The target is a bacterial ribosomal subunit interface protein, possibly just one domain of it, and the binder is an 84-residue helical minibinder.

Target sequence: MQIIIKGLKGFNVYKETESYILKKFQKFEKMVKEPAILELTLAHTHASKQTIDKVIHLTFTMPGLKKSEHLEEISIHFEESVDLLQERFENFLRRSKEKRIESARHPKKYYTAKRLEEEAGEI

Starting binder: MSELEKLAKEELAFFKRMHKKRIGPVTKEVEELAKEVIKLAIKDIEEAAEIIDKLAKSNNEQYRFVASMGIRFIRIIKRYKAEQ

The predicted pose of the binder on its target:
């Protein structure tokens, strides 16, 4: 999985913050299909709450996703936003896996069998 | 249950999980405060924002974490209303 970490409009991301992101997201390398791209964009928001302004936007794509996934968290510290995003991203990957397993259990043969019954004039 | 009430329950559950991971088990006082912030945000976003601002400026880490949850939930409400 390619992990891209950047600041919005050239905002400088400290090495310590970058290392924390890599550490917290490395466990997901084995949970994704390649090529997979995870991009985290760090920013300060213009929200009225100046102390709670450390925003991270997460964008994720991999083979089999119909569209990219977008997650966002805000907190007092970037490291806190990272921890919140990790939890939301893990939940996303688990839901995606469960949805894929459920799709495999709703076989095309059920749809085909229903179609054939309709054509035969099922009561 | 309304869609906003469902979103409120989900965000409170997420808040309690992250509070436990970041700070420690949520106290009854902090959980009740989080519930009141959510309830107020559904009723009156502007009044909720004022309370959230006061919590964000507190020396109490738990109150600041409630404020962070409140901001996230206001964003959820605004998105929900924009989609109506």
């Amino acid at each position: 999985m390619q992990i891209i970490i950047k600041g919005l409009k050239g905002f400088n991301v400290y090495k310590e913050t970058e290392s924390y992101i890599l550490k917290k997201f490395q466990k997901f390398e084995k949970m994704v299909k390649e090529p997979a791209i995870l991009e985290l964009t760090l920013a300060h928001t213009h929200a009225s709450k100046q102390t709670i302004d450390k925003v991270i936007h997460l964008t994720f794509t991999m083979p089999g996703l119909k569209k990219s996934e977008h997650l966002e968290e805000i907190s007092i510290h970037f490291e806190e936003s990272v921890d919140l995003l990790q939890e939301r991203f893990e939940n996303f990957l688990r839901r995606s896996k469960e949805k894929r397993i459920e799709s495999a259990r709703h076989p095309k043969k059920y749809y085909t069998a229903k179609r054939l019954e309709e054509e035969a004039g099922e009561i | 249950m309304s869609e906003l009430e469902k979103l409120a329950k989900e965000e409170l559950a997420f808040f309690k999980r992250m509070h436990k991971k970041r700070i420690g088990p949520v106290t009854k006082e902090v959980e009740e405060l989080a519930k009141e912030v959510i309830k107020l945000a559904i009723k009156d976003i502007e009044e909720a924002a004022e309370i959230i601002d006061k919590l964000a400026k507190s020396n109490n880490e738990q109150y600041r974490f409630v404020a962070s949850m409140g901001i996230r939930f206001i964003r959820i409400i605004k998105r929900y209303k924009a989609e109506q």

The site on the target spans a helical face (E80, D83, L84, E87, R88, N91), neighbouring strands (V55, H57, E72 to S75) and loop residues (T45, Q50 to I52, I76). Every structure and binding verdict here comes from computation, not from experiment. Mutations are always in the binder. The starting design, which the prediction cannot place reliably on the target, is the current lead until a candidate beats it.

## Candidate 1

With F14→Y and F65→Y, the binder is predicted to bind less strongly than the current lead. Each mutation adds a hydroxyl to an aromatic ring, in helix 1 and helix 4 respectively. Burying a hydroxyl is costly without a hydrogen-bond partner, but neither design has a dependable pose in which to check that.

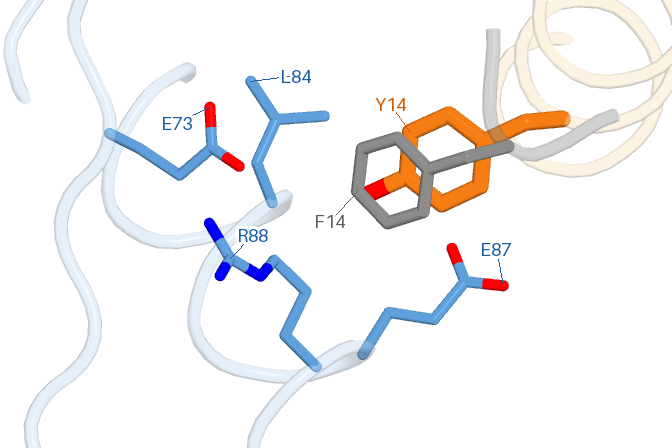
F14→Y with target E73, L84, E87 and R88, showing the old side chain in gray, the new one in orange and target residues in blue. Throughout, dashed lines are the polar contacts of just the one model drawn; the text goes by what most predictions agree on, which may be fewer bonds.

## Candidate 2

E11→Y likely makes the binder looser than the current lead. Helix 1 trades a negative charge for a bulky ring. The acid may be useful here, though the pose is too uncertain to name a partner.

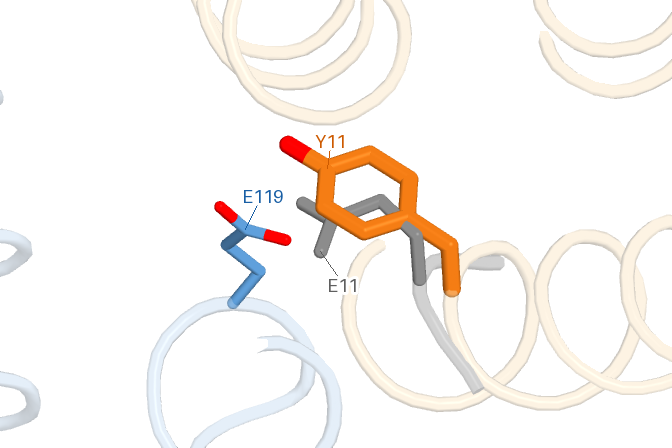
E11→Y with target E119, the old binder overlaid on the new pose.

## Candidate 3

Judged against the current lead, E50→D brings essentially no change in predicted binding. It keeps the charge and shortens a helix 3 side chain. D50 has no lasting contact with the target, which fits a neutral result, and the mutation is not kept.

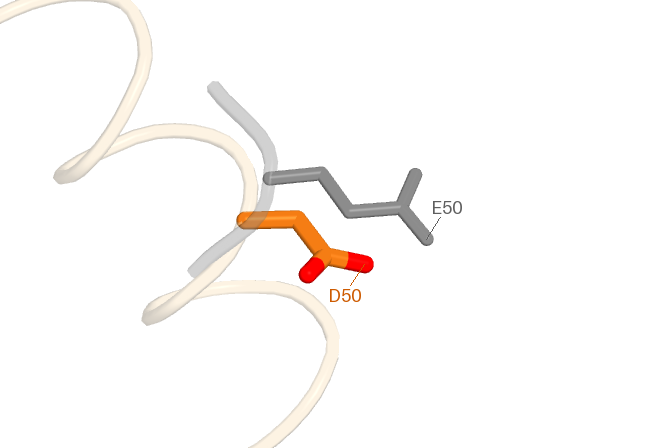
E50→D, with no target residue near enough to draw.

## Candidate 4

The variant carrying E11→M and R64→K is expected to bind more weakly than the current lead. Helix 1 again loses its acid, while helix 4 keeps a positive charge but gives up arginine's broad guanidinium group. Placement remains uncertain, so contacts cannot tell us which matters.

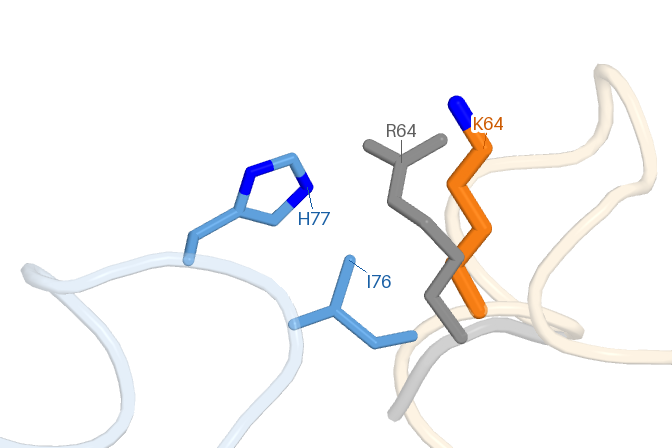
R64→K with target I76 and H77, the old binder overlaid on the new pose.

## Candidate 5

E11→R, F14→V, D53→N and F65→Y together likely loosen binding relative to the current lead. They reverse one charge, remove another in helix 3, shrink one aromatic side chain and make another more polar. With no trustworthy pose, none can be singled out.

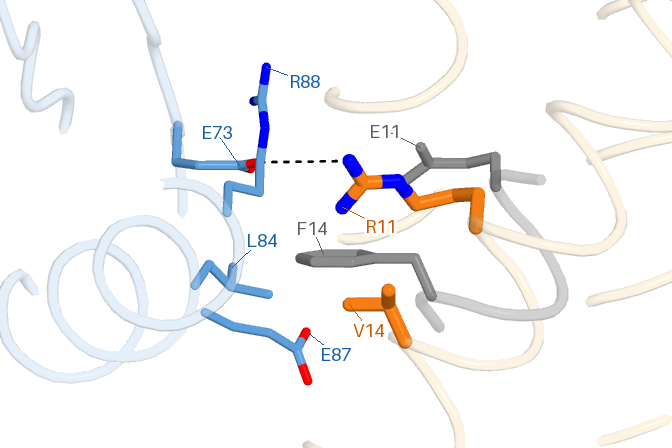
F14→V and E11→R with target E73, L84, E87 and R88.

## Candidate 6

Against the current lead, A56→G, F65→V, I71→H and R72→P give diminished predicted binding. The pose stays unresolved, but general chemistry suggests a cause: glycine in helix 3 and proline in helix 4 both tend to destabilize a helix. The other two mutations also give up hydrophobic surface.

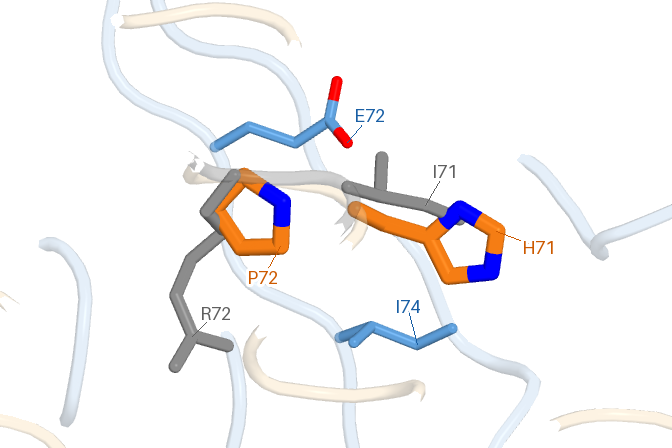
I71→H and R72→P with target E72 and I74, the old binder overlaid on the new pose.

## Candidate 7

R22→K with R75→Y is modelled as binding less strongly than the current lead. Helices 1 and 4 each lose an arginine, and the binder loses a positive charge. That could matter at such an acidic site, though no reliable pose confirms it.

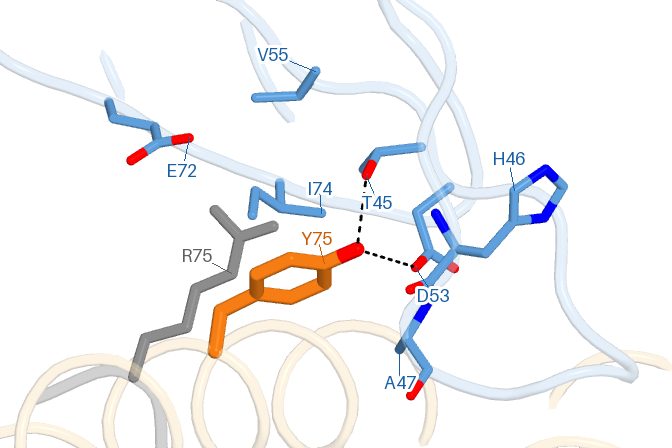
R75→Y with target residues including T45, V55, E72 and I74.

## Candidate 8

F14→M and F65→I likely make a looser binder than the current lead. Both positions stay hydrophobic but lose their flat rings, so greasiness alone may not be enough at one or both. There is still no settled interface to inspect.

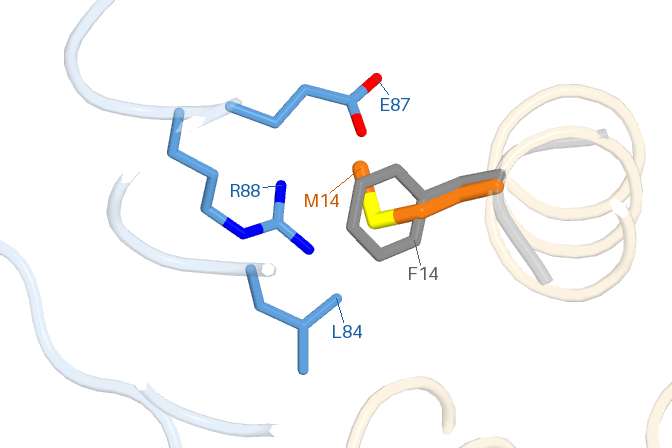
F14→M with target L84, E87 and R88, the old binder overlaid on the new pose.

## Candidate 9

Compared with the current lead, I71→M improves predicted binding. The binder now takes up a well-defined pose, with M71 of helix 4 resting against target I52 and I74. Methionine is longer and more flexible than the β-branched isoleucine, so it plausibly reaches this hydrophobic patch between loop and strand more easily. Since the mutation stands alone, it earns the credit, and it is carried forward.

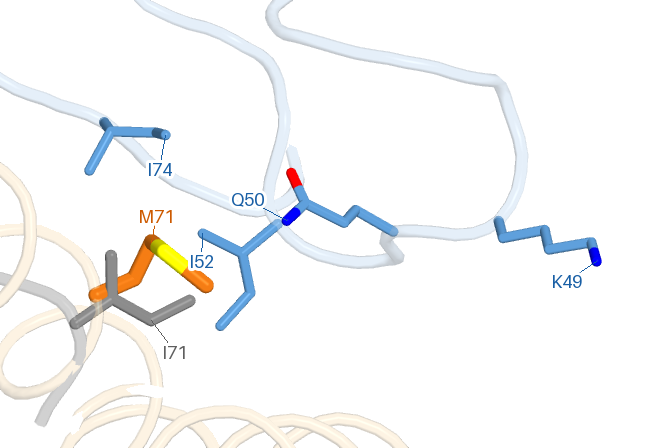
I71→M with target K49, Q50, I52 and I74.

## Candidate 10

The L7→M and T27→S variant is predicted to bind more strongly than the current lead. Neither position 7 in helix 1 nor position 27 in a loop keeps up a contact with the target, before or after. The contacts do not explain the gain, which may be an indirect effect on the binder's fold. Both mutations are kept.

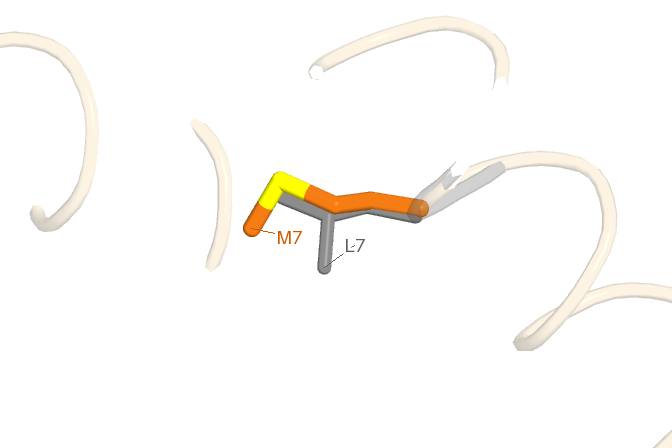
L7→M, the old binder overlaid on the new pose, with no target residue close enough to draw.

## Candidate 11

F14→Q and F65→M likely make the binder far looser than the current lead. In the lead, F14 lies against target L84, E87 and R88, while F65 meets target E80 and L84. After the swap, the binder can no longer be placed with confidence. The rings appear to share the job of covering an exposed leucine on the target helix, which a polar amide and a flexible chain may do poorly. Their separate contributions remain unknown.

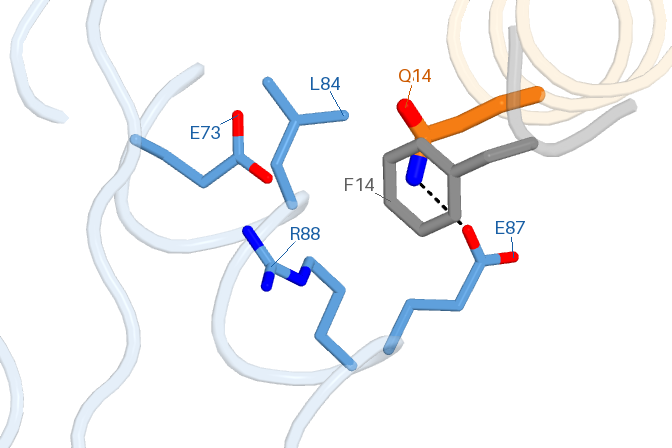
F14→Q with target E73, L84, E87 and R88.

## Candidate 12

Judged against the current lead, E11→D, D53→A, M69→R and E83→Q confer improved predicted binding. M69 had no stable contact. R69 forms a salt bridge with target E73, hydrogen-bonds to the backbone of target I74 and leans on target L84. Arginine suits a spot where its stem can cover a hydrophobic residue while its tip reaches polar partners, although it also comes near the like-charged target R88. Binder R72 adds a salt bridge to target E73 and a contact with R88.

There are losses too. The shorter D11 only grazes target R88, where E11 made a salt bridge. A53 gives up a hydrogen bond to target T51 and just brushes Q50. Binder R22, A56 and F65 lose packing against target D83, T51 and E80, respectively. Binder position 83 stays out of contact. R69 is the likeliest source of the gain, but it is not tested alone. All four mutations go forward.

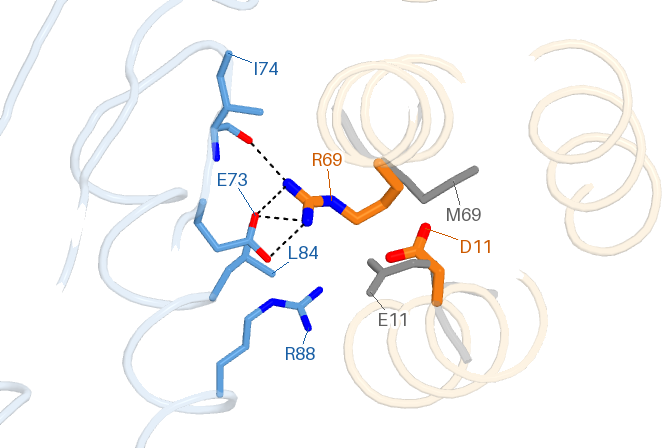
M69→R and E11→D with target E73, I74, L84 and R88.

## Candidate 13

The R75→N variant is expected to bind less strongly than the current lead. R75, in helix 4, pairs with target E72 and lies along target I74, whereas the short, neutral asparagine hardly reaches either. New packing by binder F65 on target E80 and binder R72 on target E73 does not make up for it. This position seems to need both length and positive charge.

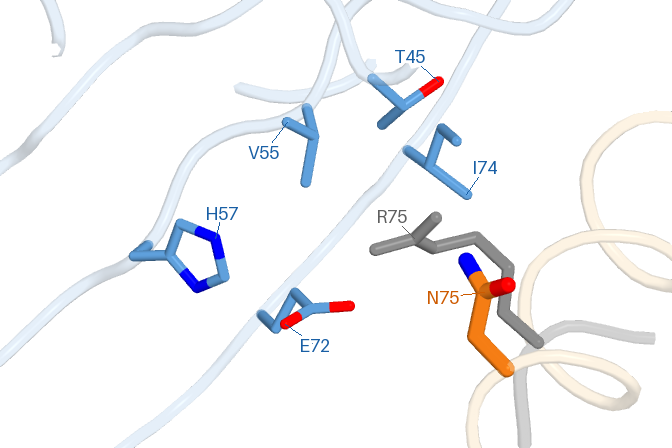
R75→N with target T45, V55, H57, E72 and I74.

## Candidate 14

S68→L likely leaves the binder much looser than the current lead. S68 sits against target S75, where helix 4 meets the strand, and with leucine there the pose becomes unreliable. The simplest inference is that the gap fits only a small side chain, so extra bulk pushes the surfaces apart.

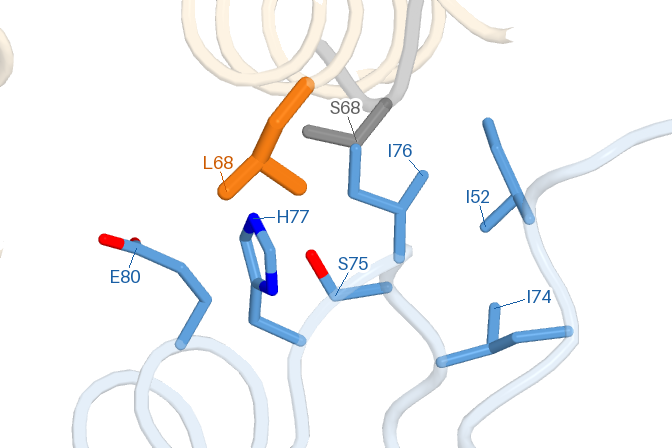
S68→L with target I52, I74, S75, I76, H77 and E80.

## Candidate 15

Relative to the current lead, D11→E and A53→D improve predicted binding. Both restore starting residues. Glutamate's extra methylene lets position 11 form its salt bridge with target R88 again. D53 only skims target T51, without regaining its hydrogen bond, while binder A56 settles back against T51. Binder R72 moves its salt bridge from target E73 to E72 and stops packing against target I74 and R88.

The recovered E11 bridge is the most plausible explanation, though the mutations are not separated. Both are kept, which shows that a successful group of mutations can carry unhelpful passengers.

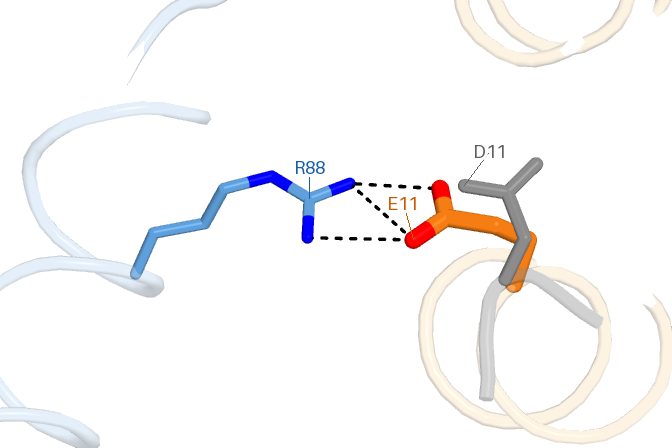
D11→E with target R88.

## Candidate 16

With R69→I and R75→Y, the binder is predicted to bind far less strongly than the current lead. I69 keeps none of the arginine's contacts with target E73, I74 and L84. Y75 still touches target I74 but cannot form a salt bridge with E72. Binder S68 loses target S75, and binder R72 switches from target E72 to E73. Hydrophobic side chains seem a poor substitute for positive charge along this acidic strand.

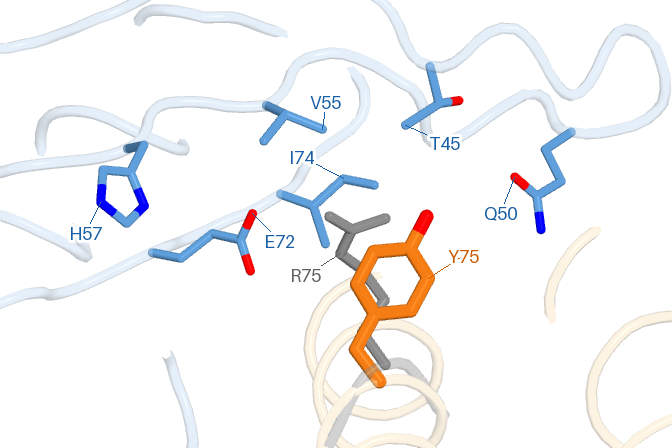
R75→Y with target T45, Q50, V55, H57, E72 and I74.

## Candidate 17

F14→D and A56→Y likely make a far looser binder than the current lead. Locally, both look attractive: D14 forms a salt bridge with target R88, and Y56 adds target I76 to the T51 and I52 contacts that alanine made.

However, the ring's packing over target L84, E87 and R88 is gone, and the pose shifts. Binder E11 loses its bridge to R88, binder R22 leaves target E80 for L84, and binder R17 ends up near the like-charged R88. Binder K21 gains packing on target E87. The new contacts apparently cost more than they return, whether through the missing ring, the added bulk or both.

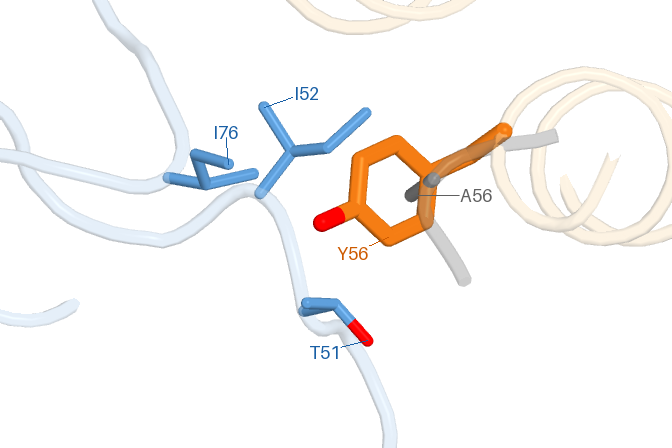
A56→Y with target T51, I52 and I76.

## Candidate 18

Against the current lead, E3→K leaves predicted binding about the same. Neither residue at the start of helix 1 holds a contact with the target, so positive charge seems to help only where it has a partner. The mutation is not kept.

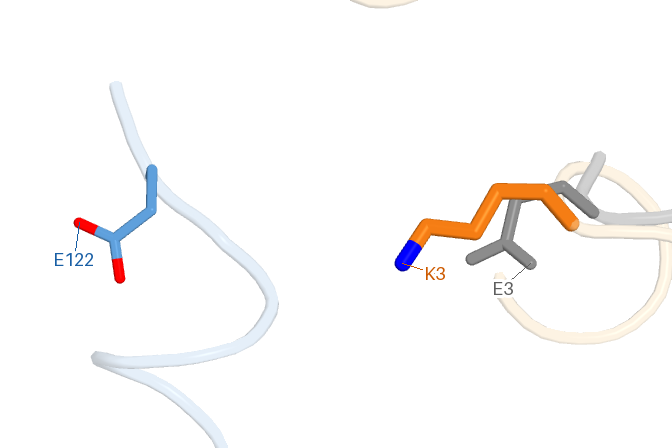
E3→K with target E122.

## Candidate 19

The A56→K and R69→Q variant is modelled as binding much more weakly than the current lead. A56 was tucked against target T51 and I52, R69 linked target E73, I74 and L84, and now no dependable pose remains. Lysine may crowd the loop, and glutamine cannot replace a salt bridge. Either could be responsible.

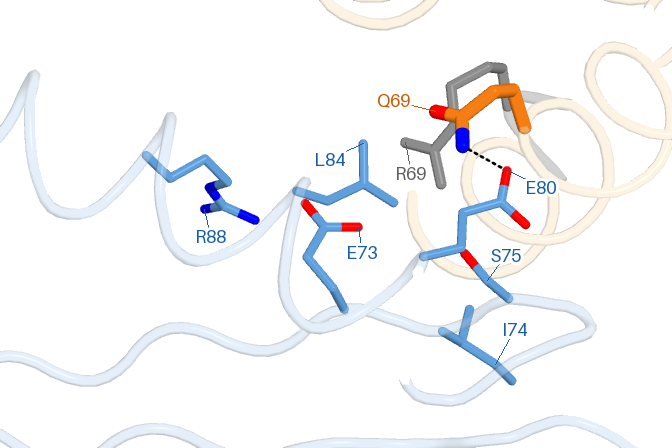
R69→Q with target E73, I74, S75, E80, L84 and R88.

## What the predictions favor

The best design overall is candidate 15, which carries L7→M, T27→S, M69→R, I71→M and E83→Q. It is predicted to bind far better than the start, through a confidently modelled interface.

Final binder: MSELEKMAKEELAFFKRMHKKRIGPVSKEVEELAKEVIKLAIKDIEEAAEIIDKLAKSNNEQYRFVASRGMRFIRIIKRYKAQQ

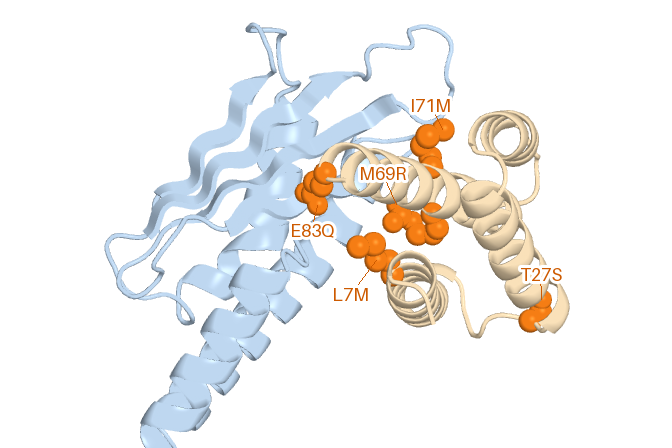
The final complex, with the target in pale blue, the binder in pale orange and side chains that differ from the start as orange spheres.

On the target helix, the predictions favor covering L84 with binder F14, M18 and F65, and surrounding that patch with matched charges. Binder E11 reaches target R88, R17 and K21 pair with target E87, and R22 pairs with target E80 and D83. The case for the two phenylalanines rests on combined mutations, and M18, R17 and K21 are never varied.

Along the target strand, they favor long, positive side chains from helix 4: R69 for target E73 and the I74 backbone, and R72, R75 and R79 for target E72. Flexible, hydrophobic M71 suits target I52 and I74, and binder R64 rests on target I76. Where the surfaces come close, small residues are preferred, clearly at S68 and more tentatively at A56.

The predictions argue against adding bulk at those tight spots, replacing the aromatic rings, shortening or neutralizing the side chains that form salt bridges, and probably putting glycine or proline into the helices.